# Design review: a minibinder for carboxymuconolactone decarboxylase

The target, a carboxymuconolactone decarboxylase from Pseudomonadota: MSSETKLPESRRLPLRQPPYDEATRKTIENTAFKGLSPLNLRLSMAHHPLLASRFQSIAHAVLFEAQVPLRPKEIAIMRTTARAGGEYPWGMHVAIYGARCDLTPGMCDQIATAPDADALTGDGWTDEDRLMIRMADELHANADVTDATWAALNAQFPQTQVVELVFACAVYRMASYYTNTTAVPLEIGQAHFPEGHRRG

The starting design, an 82-residue minibinder: SDEEFVKAIVKVYKEIGGNREKNLELLVKKLEEKLGVKLGISDRFIIARIGNDLEDGNEDFEDLLDILKPEGVDKLLSLYPV

This is the structural model for those sequences.
């Protein structure tokens, strides 16, 4: 980590600055990305190394240890973060996973802007995709889903994967709370919300 | 193509002189200039990893190309969940 690189400013919680103590280094260290600054999210959460570590663990579990297919999981995450106005997690997930989920930039924009699951237009949307939008929207509105949505989830996915989808929404709602409340600066190279759409 | 992307990374790395710490940010910036595009966060992770391998002396083209395979990208991303 270069002492000459200036970190972006947050209007609320300042990013942790070098030099770092051992606990902080453990939460921000990334051997795969030597020479690049740690992510702004990591430097922000490093104000609390324990919670940073636990967030990293549950995010790892949801992203890399879950059995639910990538596309439904990422649609749920993208819709959850869009409805929460969480541009940081939304834009990071669009940039990292959009193409890998066979979602064009226009499809990702629709996930952020469509008023509901039925408003998705164009070829390539499935009933499963619309179910992910409905689940995320109901959780956003009520912190719960309807019995009909619960039944549809269990008809489409094994029970353990339904649990994984609920956790994915919850974790990325938490990420949206954190990044919005502390004003974590957006990352260079992430996607940004389409014009006119922030919160729902 | 993946091959052309890796070759571009190696070429720019050598052009900027391979300074370990600061040159990874410069490498990304120069690649954007040379390719005429904005690079996404996944591209930046790949570039950073390849730059680190080059800095460590790992110039085997097939090894660098393997980083772009789906399992290589997944492994890289799992080290730094977002």
């Amino acid at each position: 980590m270069s002492s000459e690189t200036k970190l972006p400013e947050s209007r609320r919680l300042p990013l942790r600055q070098p030099p770092y103590d051992e606990a902080t280094r453990k939460t921000i260290e990334n051997t795969a990305f030597k020479g690049l600054s740690p992510l702004n999210l990591r430097l922000s959460m490093a104000h609390h190394p324990l919670l940073a570590s636990r967030f990293q663990s549950i995010a790892h579990a949801v992203l890399f240890e879950a059995q639910v297919p990538l596309r439904p999981k990422e649609i749920a995450i993208m819709r959850t973060t869009a409805r929460a106005g969480g541009e940081y997690p939304w834009g990071m997930h669009v940039a990292i996973y959009g193409a890998r989920c066979d979602l064009t930039p226009g499809m990702c924009d629709q996930i952020a802007t469509a008023p509901d699951a039925d408003a998705l237009t164009g070829d390539g949307w499935t009933d499963e995709d619309r179910l992910m939008i409905r689940m995320a929207d109901e959780l956003h509105a009520n912190a719960d889903v309807t019995d009909a949505t619960w039944a549809a989830l269990n008809a489409q996915f094994p029970q353990t994967q339904v649990v994984e989808l609920v956790f994915a929404c919850a974790v990325y709602r938490m990420a949206s709370y954190y990044t919005n409340t502390t004003a974590v600066p957006l990352e260079i190279g992430q996607a940004h919300f389409p014009e006119g759409h922030r919160r729902g | 193509s993946d091959e052309e992307f890796v070759k571009a990374i190696v070429k720019v790395y050598k052009e900027i002189g391979g300074n370990r710490e600061k040159n990874l940010e410069l490498l990304v910036k120069k690649l954007e200039e040379k390719l005429g595009v904005k690079l996404g966060i996944s591209d930046r992770f790949i570039i950073a990893r390849i730059g680190n391998d080059l800095e460590d002396g790992n110039e085997d083209f097939e090894d660098l190309l393997d980083i772009l395979k789906p399992e290589g990208v997944d492994k890289l991303l799992s080290l730094y969940p977002v």

## The site

The site includes a target loop carrying F33, K34, G35 and L36, a largely nonpolar helical surface with F64, M92, A95 and I96, and a second loop at I188 and G189. The binder meets it with helices 2, 3 and 5 and its C-terminal tail.

Every structure and outcome here is a computed prediction, not a laboratory measurement. Each step makes one mutation in the current lead, initially the starting design, and is judged against that lead.

## The tail and helix 3

The first step, V82M, is probably indistinguishable from the current lead in predicted binding. The binder's terminal valine rests on target M92 and I96, with backbone hydrogen bonds to H93 and Y172. Methionine keeps the packing and reaches target L39, but those bonds disappear and binder I41 leaves target A95. Gains and losses may cancel, and valine stays.

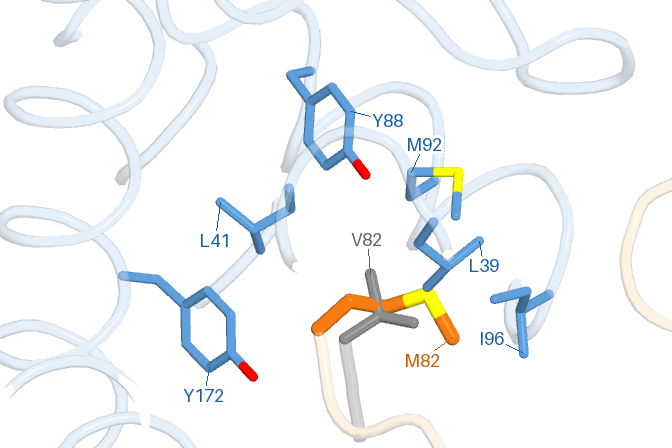
V82M near target L39, M92, I96 and Y172, with the old side chain gray, the new one orange and target residues blue. These views use one predicted model apiece and draw its polar contacts as dashes; the text follows the consensus of the predictions, so the two can differ.

Carrying I41L, the binder is expected to attach less firmly. In helix 3, I41 lies against target M92, A95 and I96 while its backbone hydrogen-bonds to that of G189. The leucine variant has no reliable placement, so its contacts cannot be read. Since the two side chains are similar in size, isoleucine's branching may be what matters.

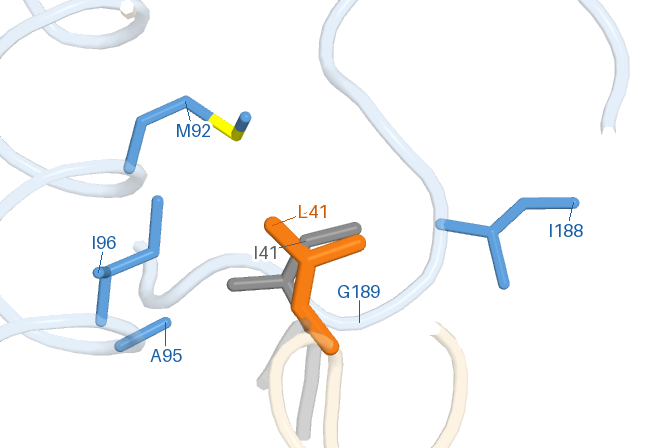
I41L beside target M92, A95, I96 and G189.

When F45S is modeled, the complex is destabilized. This helix 3 phenylalanine meets target F33, and with serine the binder's position becomes uncertain. A small hydroxyl side chain is presumably a poor substitute for a ring against this nonpolar part of the loop.

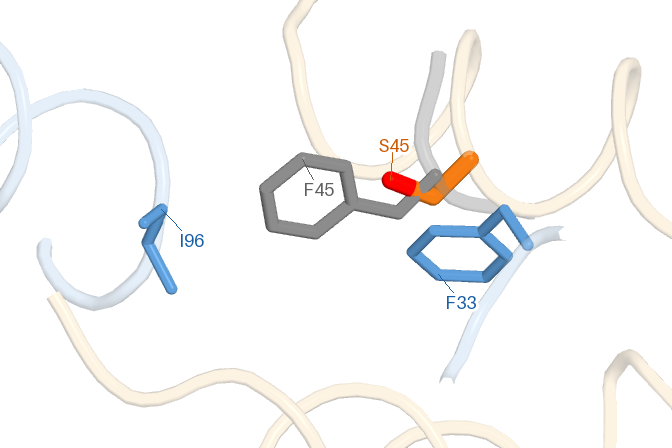
F45S with target F33 and I96.

## Helix 2 and the target's K34 loop

If we introduce L24F, we see tighter predicted binding. Both side chains reach from helix 2 to target L36, and the broader ring may cover it more fully. Farther away, binder L77 picks up target Y97. This variant becomes the current lead.

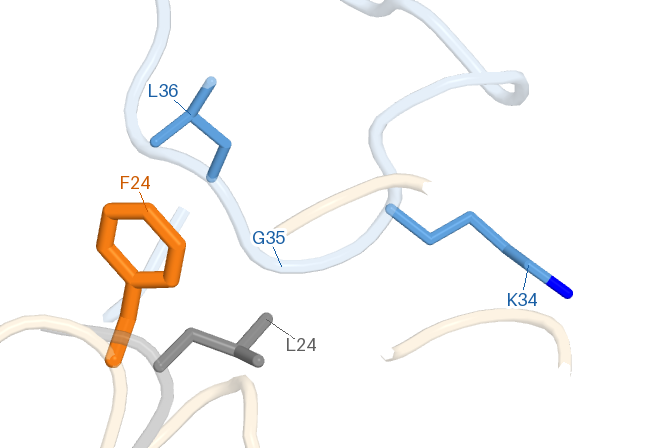
L24F next to target K34, G35 and L36.

The computed affinity of the R20M variant comes out far ahead of the current lead. The binder's arginine hydrogen-bonds to the backbone of target K34, whereas methionine packs against that residue. Binder E55 gains a salt bridge to K34, and binder N52 trades a bond to target A32 for contact with F33, although binder E21 and F45 lose target G35 and F33, respectively. Removing a positive charge beside the lysine plausibly helps. R20M is carried forward with L24F.

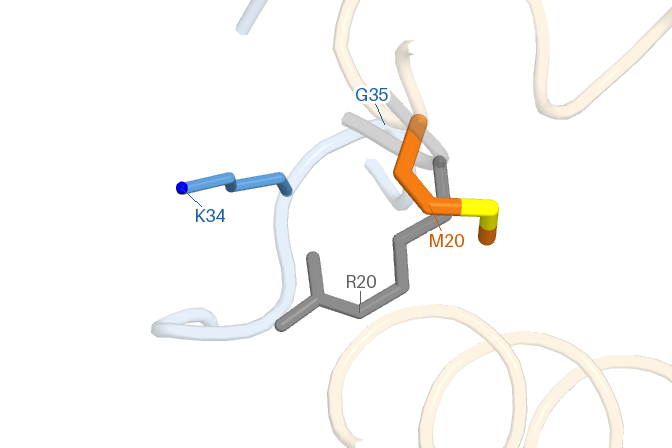
R20M alongside target K34 and G35.

## The faces of helices 3 and 5

I41M is flagged by the prediction as probably far looser than the current lead. Isoleucine's contacts with target M92, I96 and G189 give way to methionine's with V94 and P105. The whole binder moves, taking its M20 and F24 from the target's K34 loop to the I188 loop. A long, flexible chain seems unable to seat helix 3 as isoleucine does.

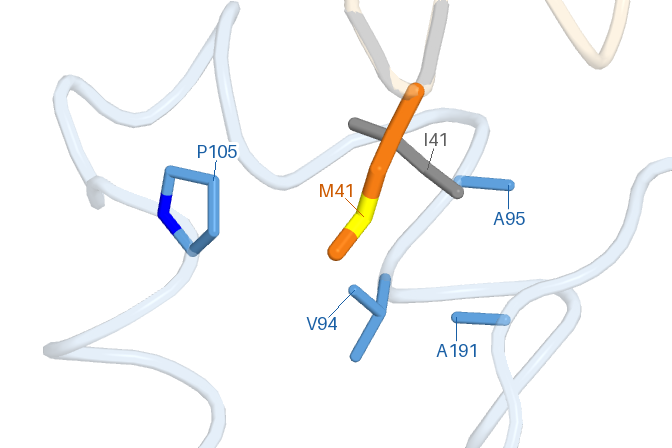
I41M near target V94, A95 and P105, with the earlier binder superimposed on the variant.

With L77D, the binder is predicted to hold the target less firmly. The helix 5 leucine sits among target F64, I96 and Y97. Aspartate instead forms a salt bridge with target R100, the binder repositions, and its Y80 loses target L39. The charge pair apparently does not repay the lost hydrophobic packing.

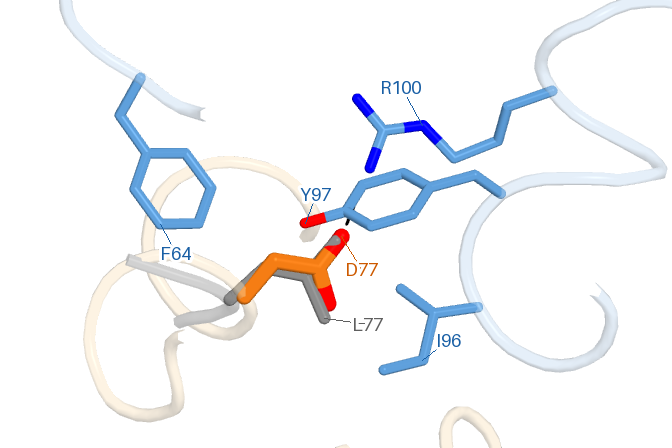
L77D among target F64, I96, Y97 and R100.

Modeling L79W leaves the complex strongly destabilized. In helix 5, leucine leans on target F33, while tryptophan lies against N30 instead. The backbone hydrogen bond to target R42 survives, and binder V82 gains target Y88. The indole may simply be too bulky for leucine's place beside F33.

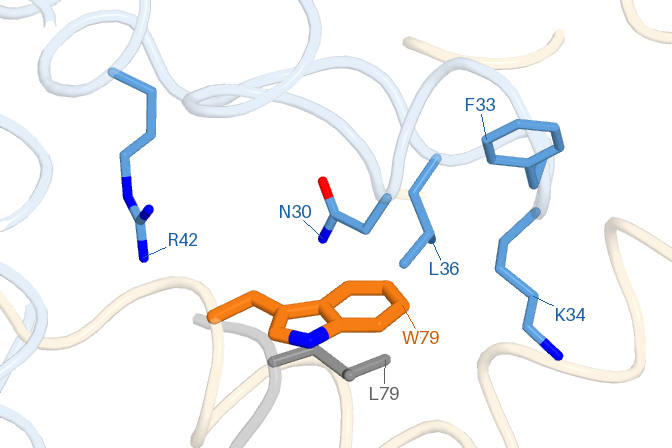
L79W with target N30, F33 and R42.

Introducing A48Y gives much looser binding in the model. The helix 3 alanine fits against target F33 and L36. Tyrosine packs against target G35 and L36 and hydrogen-bonds to their backbones, but gives up F33, while binder M20, F24 and F45 each lose a contact with that loop. The ring probably crowds its neighbors away.

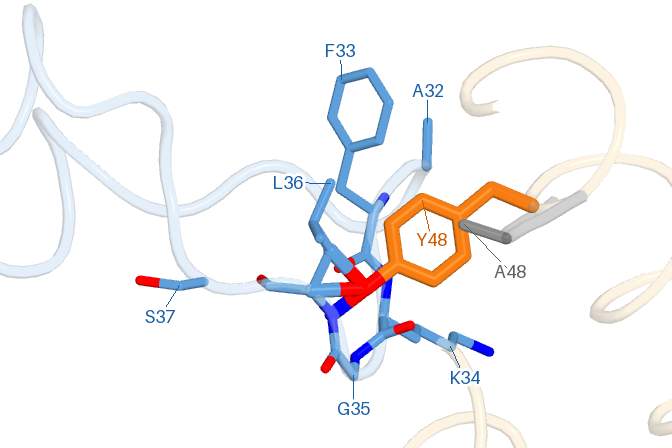
A48Y against the target loop from A32 to S37.

Set against the current lead, the predicted affinity of R44I comes out about even. Either side chain reaches from helix 3 to target I188, and binder Y80 adds a contact with target L36. Arginine seems to contribute through its hydrocarbon stem more than its charge. The lead keeps R44.

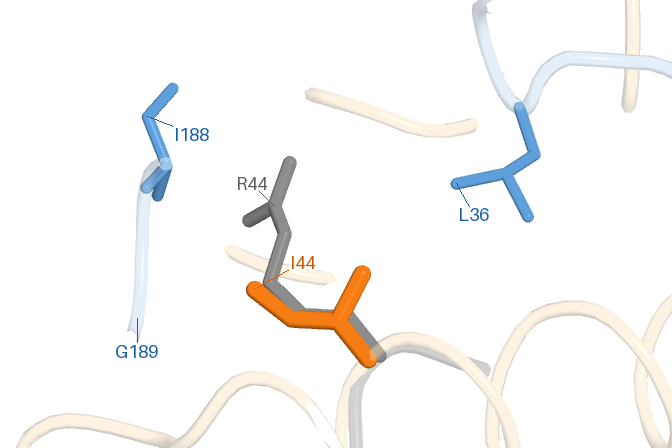
R44I near target L36, I188 and G189.

L77P registers as probably much looser in the prediction. Proline abandons target F64, I96 and Y97 for N30, and its neighbors change partners: binder S78 moves from target F64 to N30 and T31, and binder L76 loses target F33. Lacking an amide hydrogen, proline may distort helix 5, and like aspartate it forfeits leucine's packing.

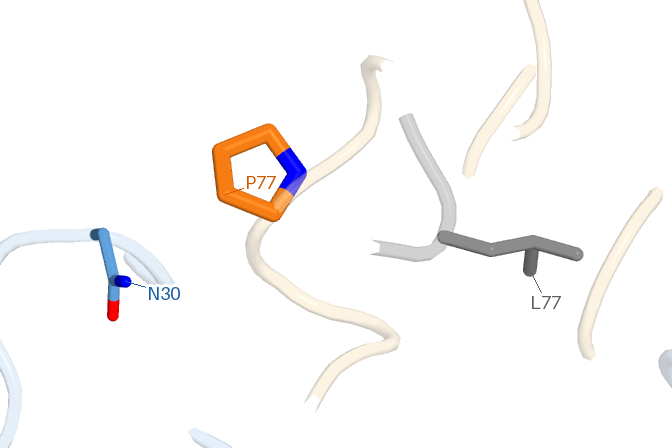
L77P beside target N30, with the earlier binder overlaid on the variant.

Carrying L79I, the binder is expected to attach far less firmly. Isoleucine still touches target F33 and adds N30, but the backbone bond to target R42 is gone, and the binder shifts so that helix 2 faces target I188. Branching next to the backbone may strain helix 5. Together with L79W, this suggests a need for leucine's particular shape.

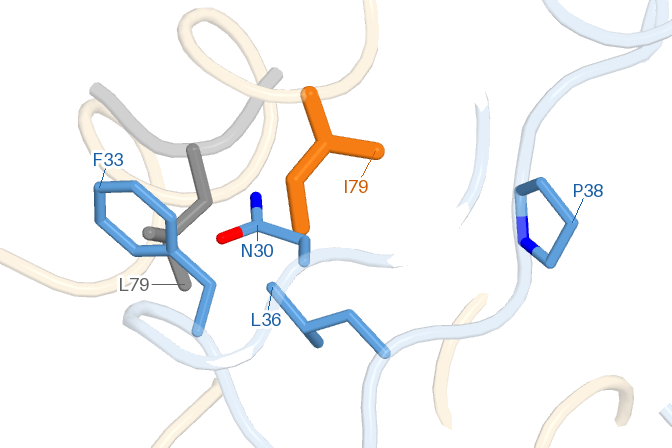
L79I with target N30, F33, L36 and P38.

## Helix 3 and the loop leading into it

When G40N is modeled, the complex is stabilized. The binder's loop glycine only grazes target G189, whereas asparagine hydrogen-bonds to the backbone of target A95. Binder S42 also gains target I96, and binder Y80 gains target L36. The new bond may steady the start of helix 3. G40N joins L24F and R20M in the current lead.

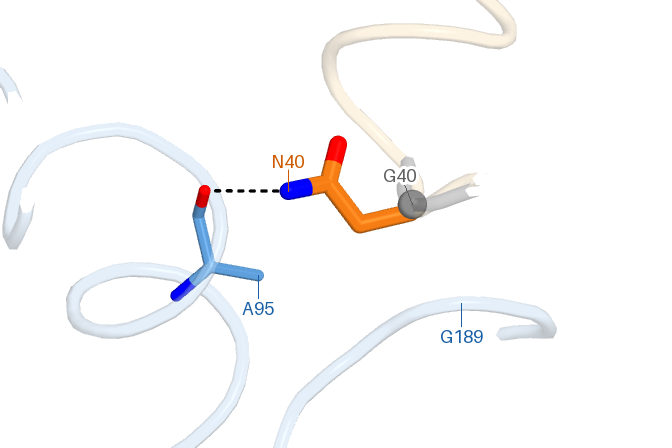
G40N near target A95 and G189.

If we make the binder mutation L39Y, predicted binding becomes far looser. This loop leucine hardly reaches target G189, and tyrosine finds no lasting partner. The binder nevertheless moves, its M20 and F24 leaving the target's K34 loop for the I188 loop. The local contacts do not explain why.

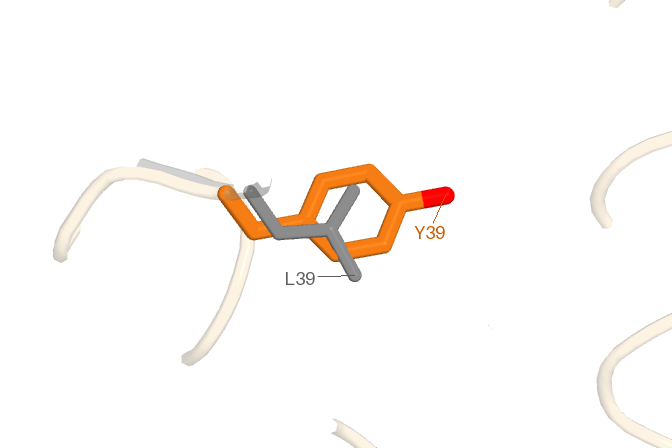
L39Y in the binder, with the earlier design superimposed and no target residue near enough to draw.

The modeled affinity of the A48M variant falls behind the current lead. Methionine retains alanine's partners, target F33 and L36, but binder L76 and Y80 lose F33, and binder N52 stops packing against target K34. New contacts from binder E21 and Y80 apparently do not compensate. As with tyrosine, extra bulk here seems to disturb the surrounding fit.

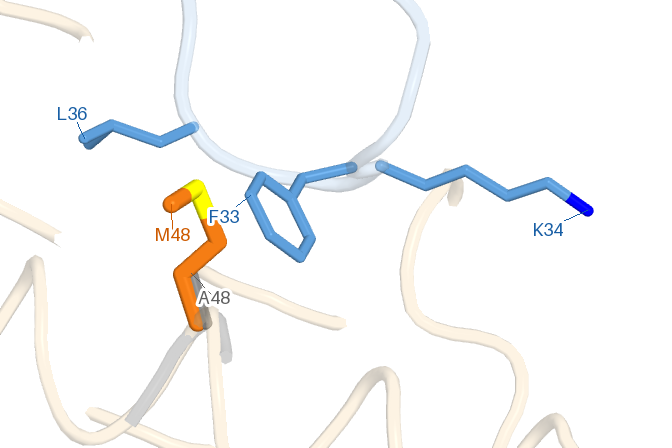
A48M facing target F33, K34 and L36.

## Helix 2 and the target's N-terminus

E21A is flagged as probably no different from the current lead in computed binding. The binder's glutamate touches target S2 and shares a backbone hydrogen bond with S3, while alanine only brushes target K34 and G35. These contacts with the target's N-terminus therefore seem to add little. E21 is retained.

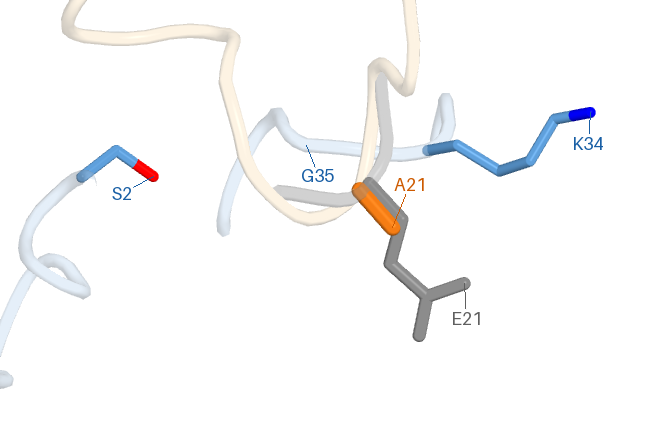
E21A with target S2, K34 and G35.

With M20Y, the binder is predicted to grip less firmly. Methionine's packing against target K34 is replaced by a hydrogen bond to its backbone. Binder E55 loses its salt bridge to that lysine, and binder Y80 loses target L36. Tyrosine thus resembles the original arginine despite being neutral, suggesting that methionine's advantage involves packing and not just the removal of charge.

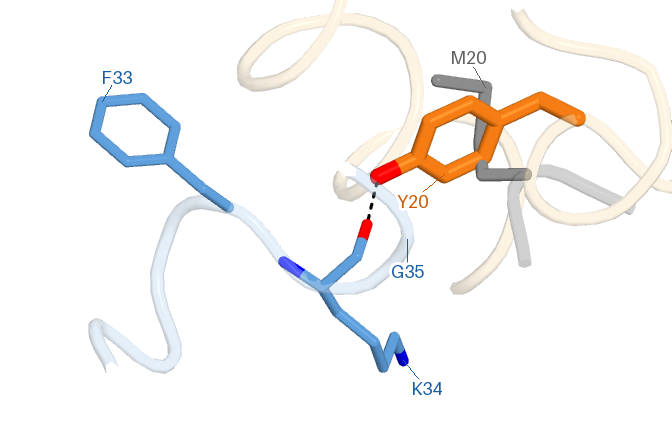
M20Y beside target F33, K34 and G35.

Modeled with K22R, the complex is greatly destabilized. The binder's lysine makes only glancing contact with target S3 and E4, and arginine makes none consistently. Helix 2 again moves from the target's K34 loop to the I188 loop. Nothing in the local contacts accounts for so large an effect from a charge-preserving mutation.

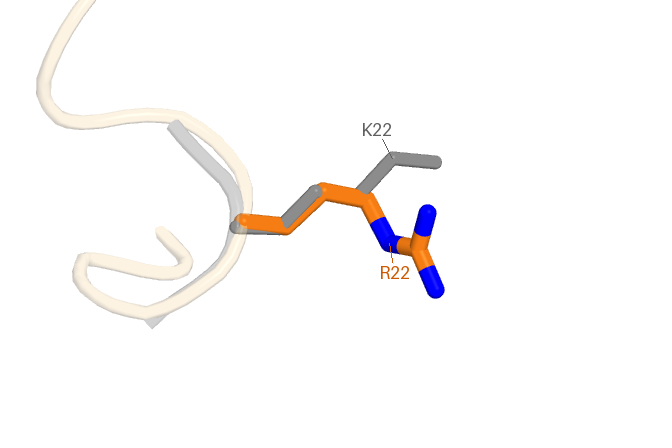
K22R, with the earlier binder overlaid and no target residue within drawing range.

## The whole interface

The best design carries R20M, L24F and G40N, ranks far above the start and has a confidently predicted interface: SDEEFVKAIVKVYKEIGGNMEKNFELLVKKLEEKLGVKLNISDRFIIARIGNDLEDGNEDFEDLLDILKPEGVDKLLSLYPV

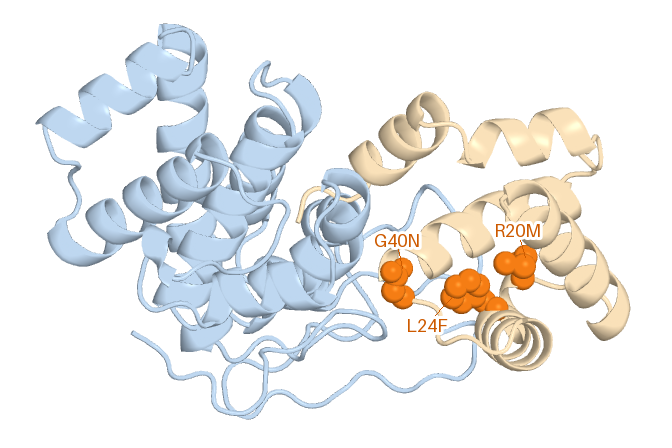
The final complex, with the target pale blue, the binder pale orange and the side chains of R20M, L24F and G40N as orange spheres.

Around the target's F33–L36 loop, the predictions favor close nonpolar packing: methionine at binder position 20, phenylalanine at 24 and 45, a small alanine at 48 and leucine at 79, with E55 paired to target K34. On the target's helical surface, they favor isoleucine at binder position 41, leucine at 77 and an asparagine at 40 that can reach the backbone of target A95. Binder positions 21, 44 and 82 each tolerate the one alternative tried.

The predictions disfavor bulk at binder position 48, arginine or tyrosine at 20, serine at 45, aspartate or proline at 77, and even other hydrophobic shapes at 41 and 79. A new hydrogen bond or salt bridge is no assurance of a gain when it displaces packing. They also favor keeping the binder's K22 and L39, which scarcely meet the target but whose tested replacements move the whole binder.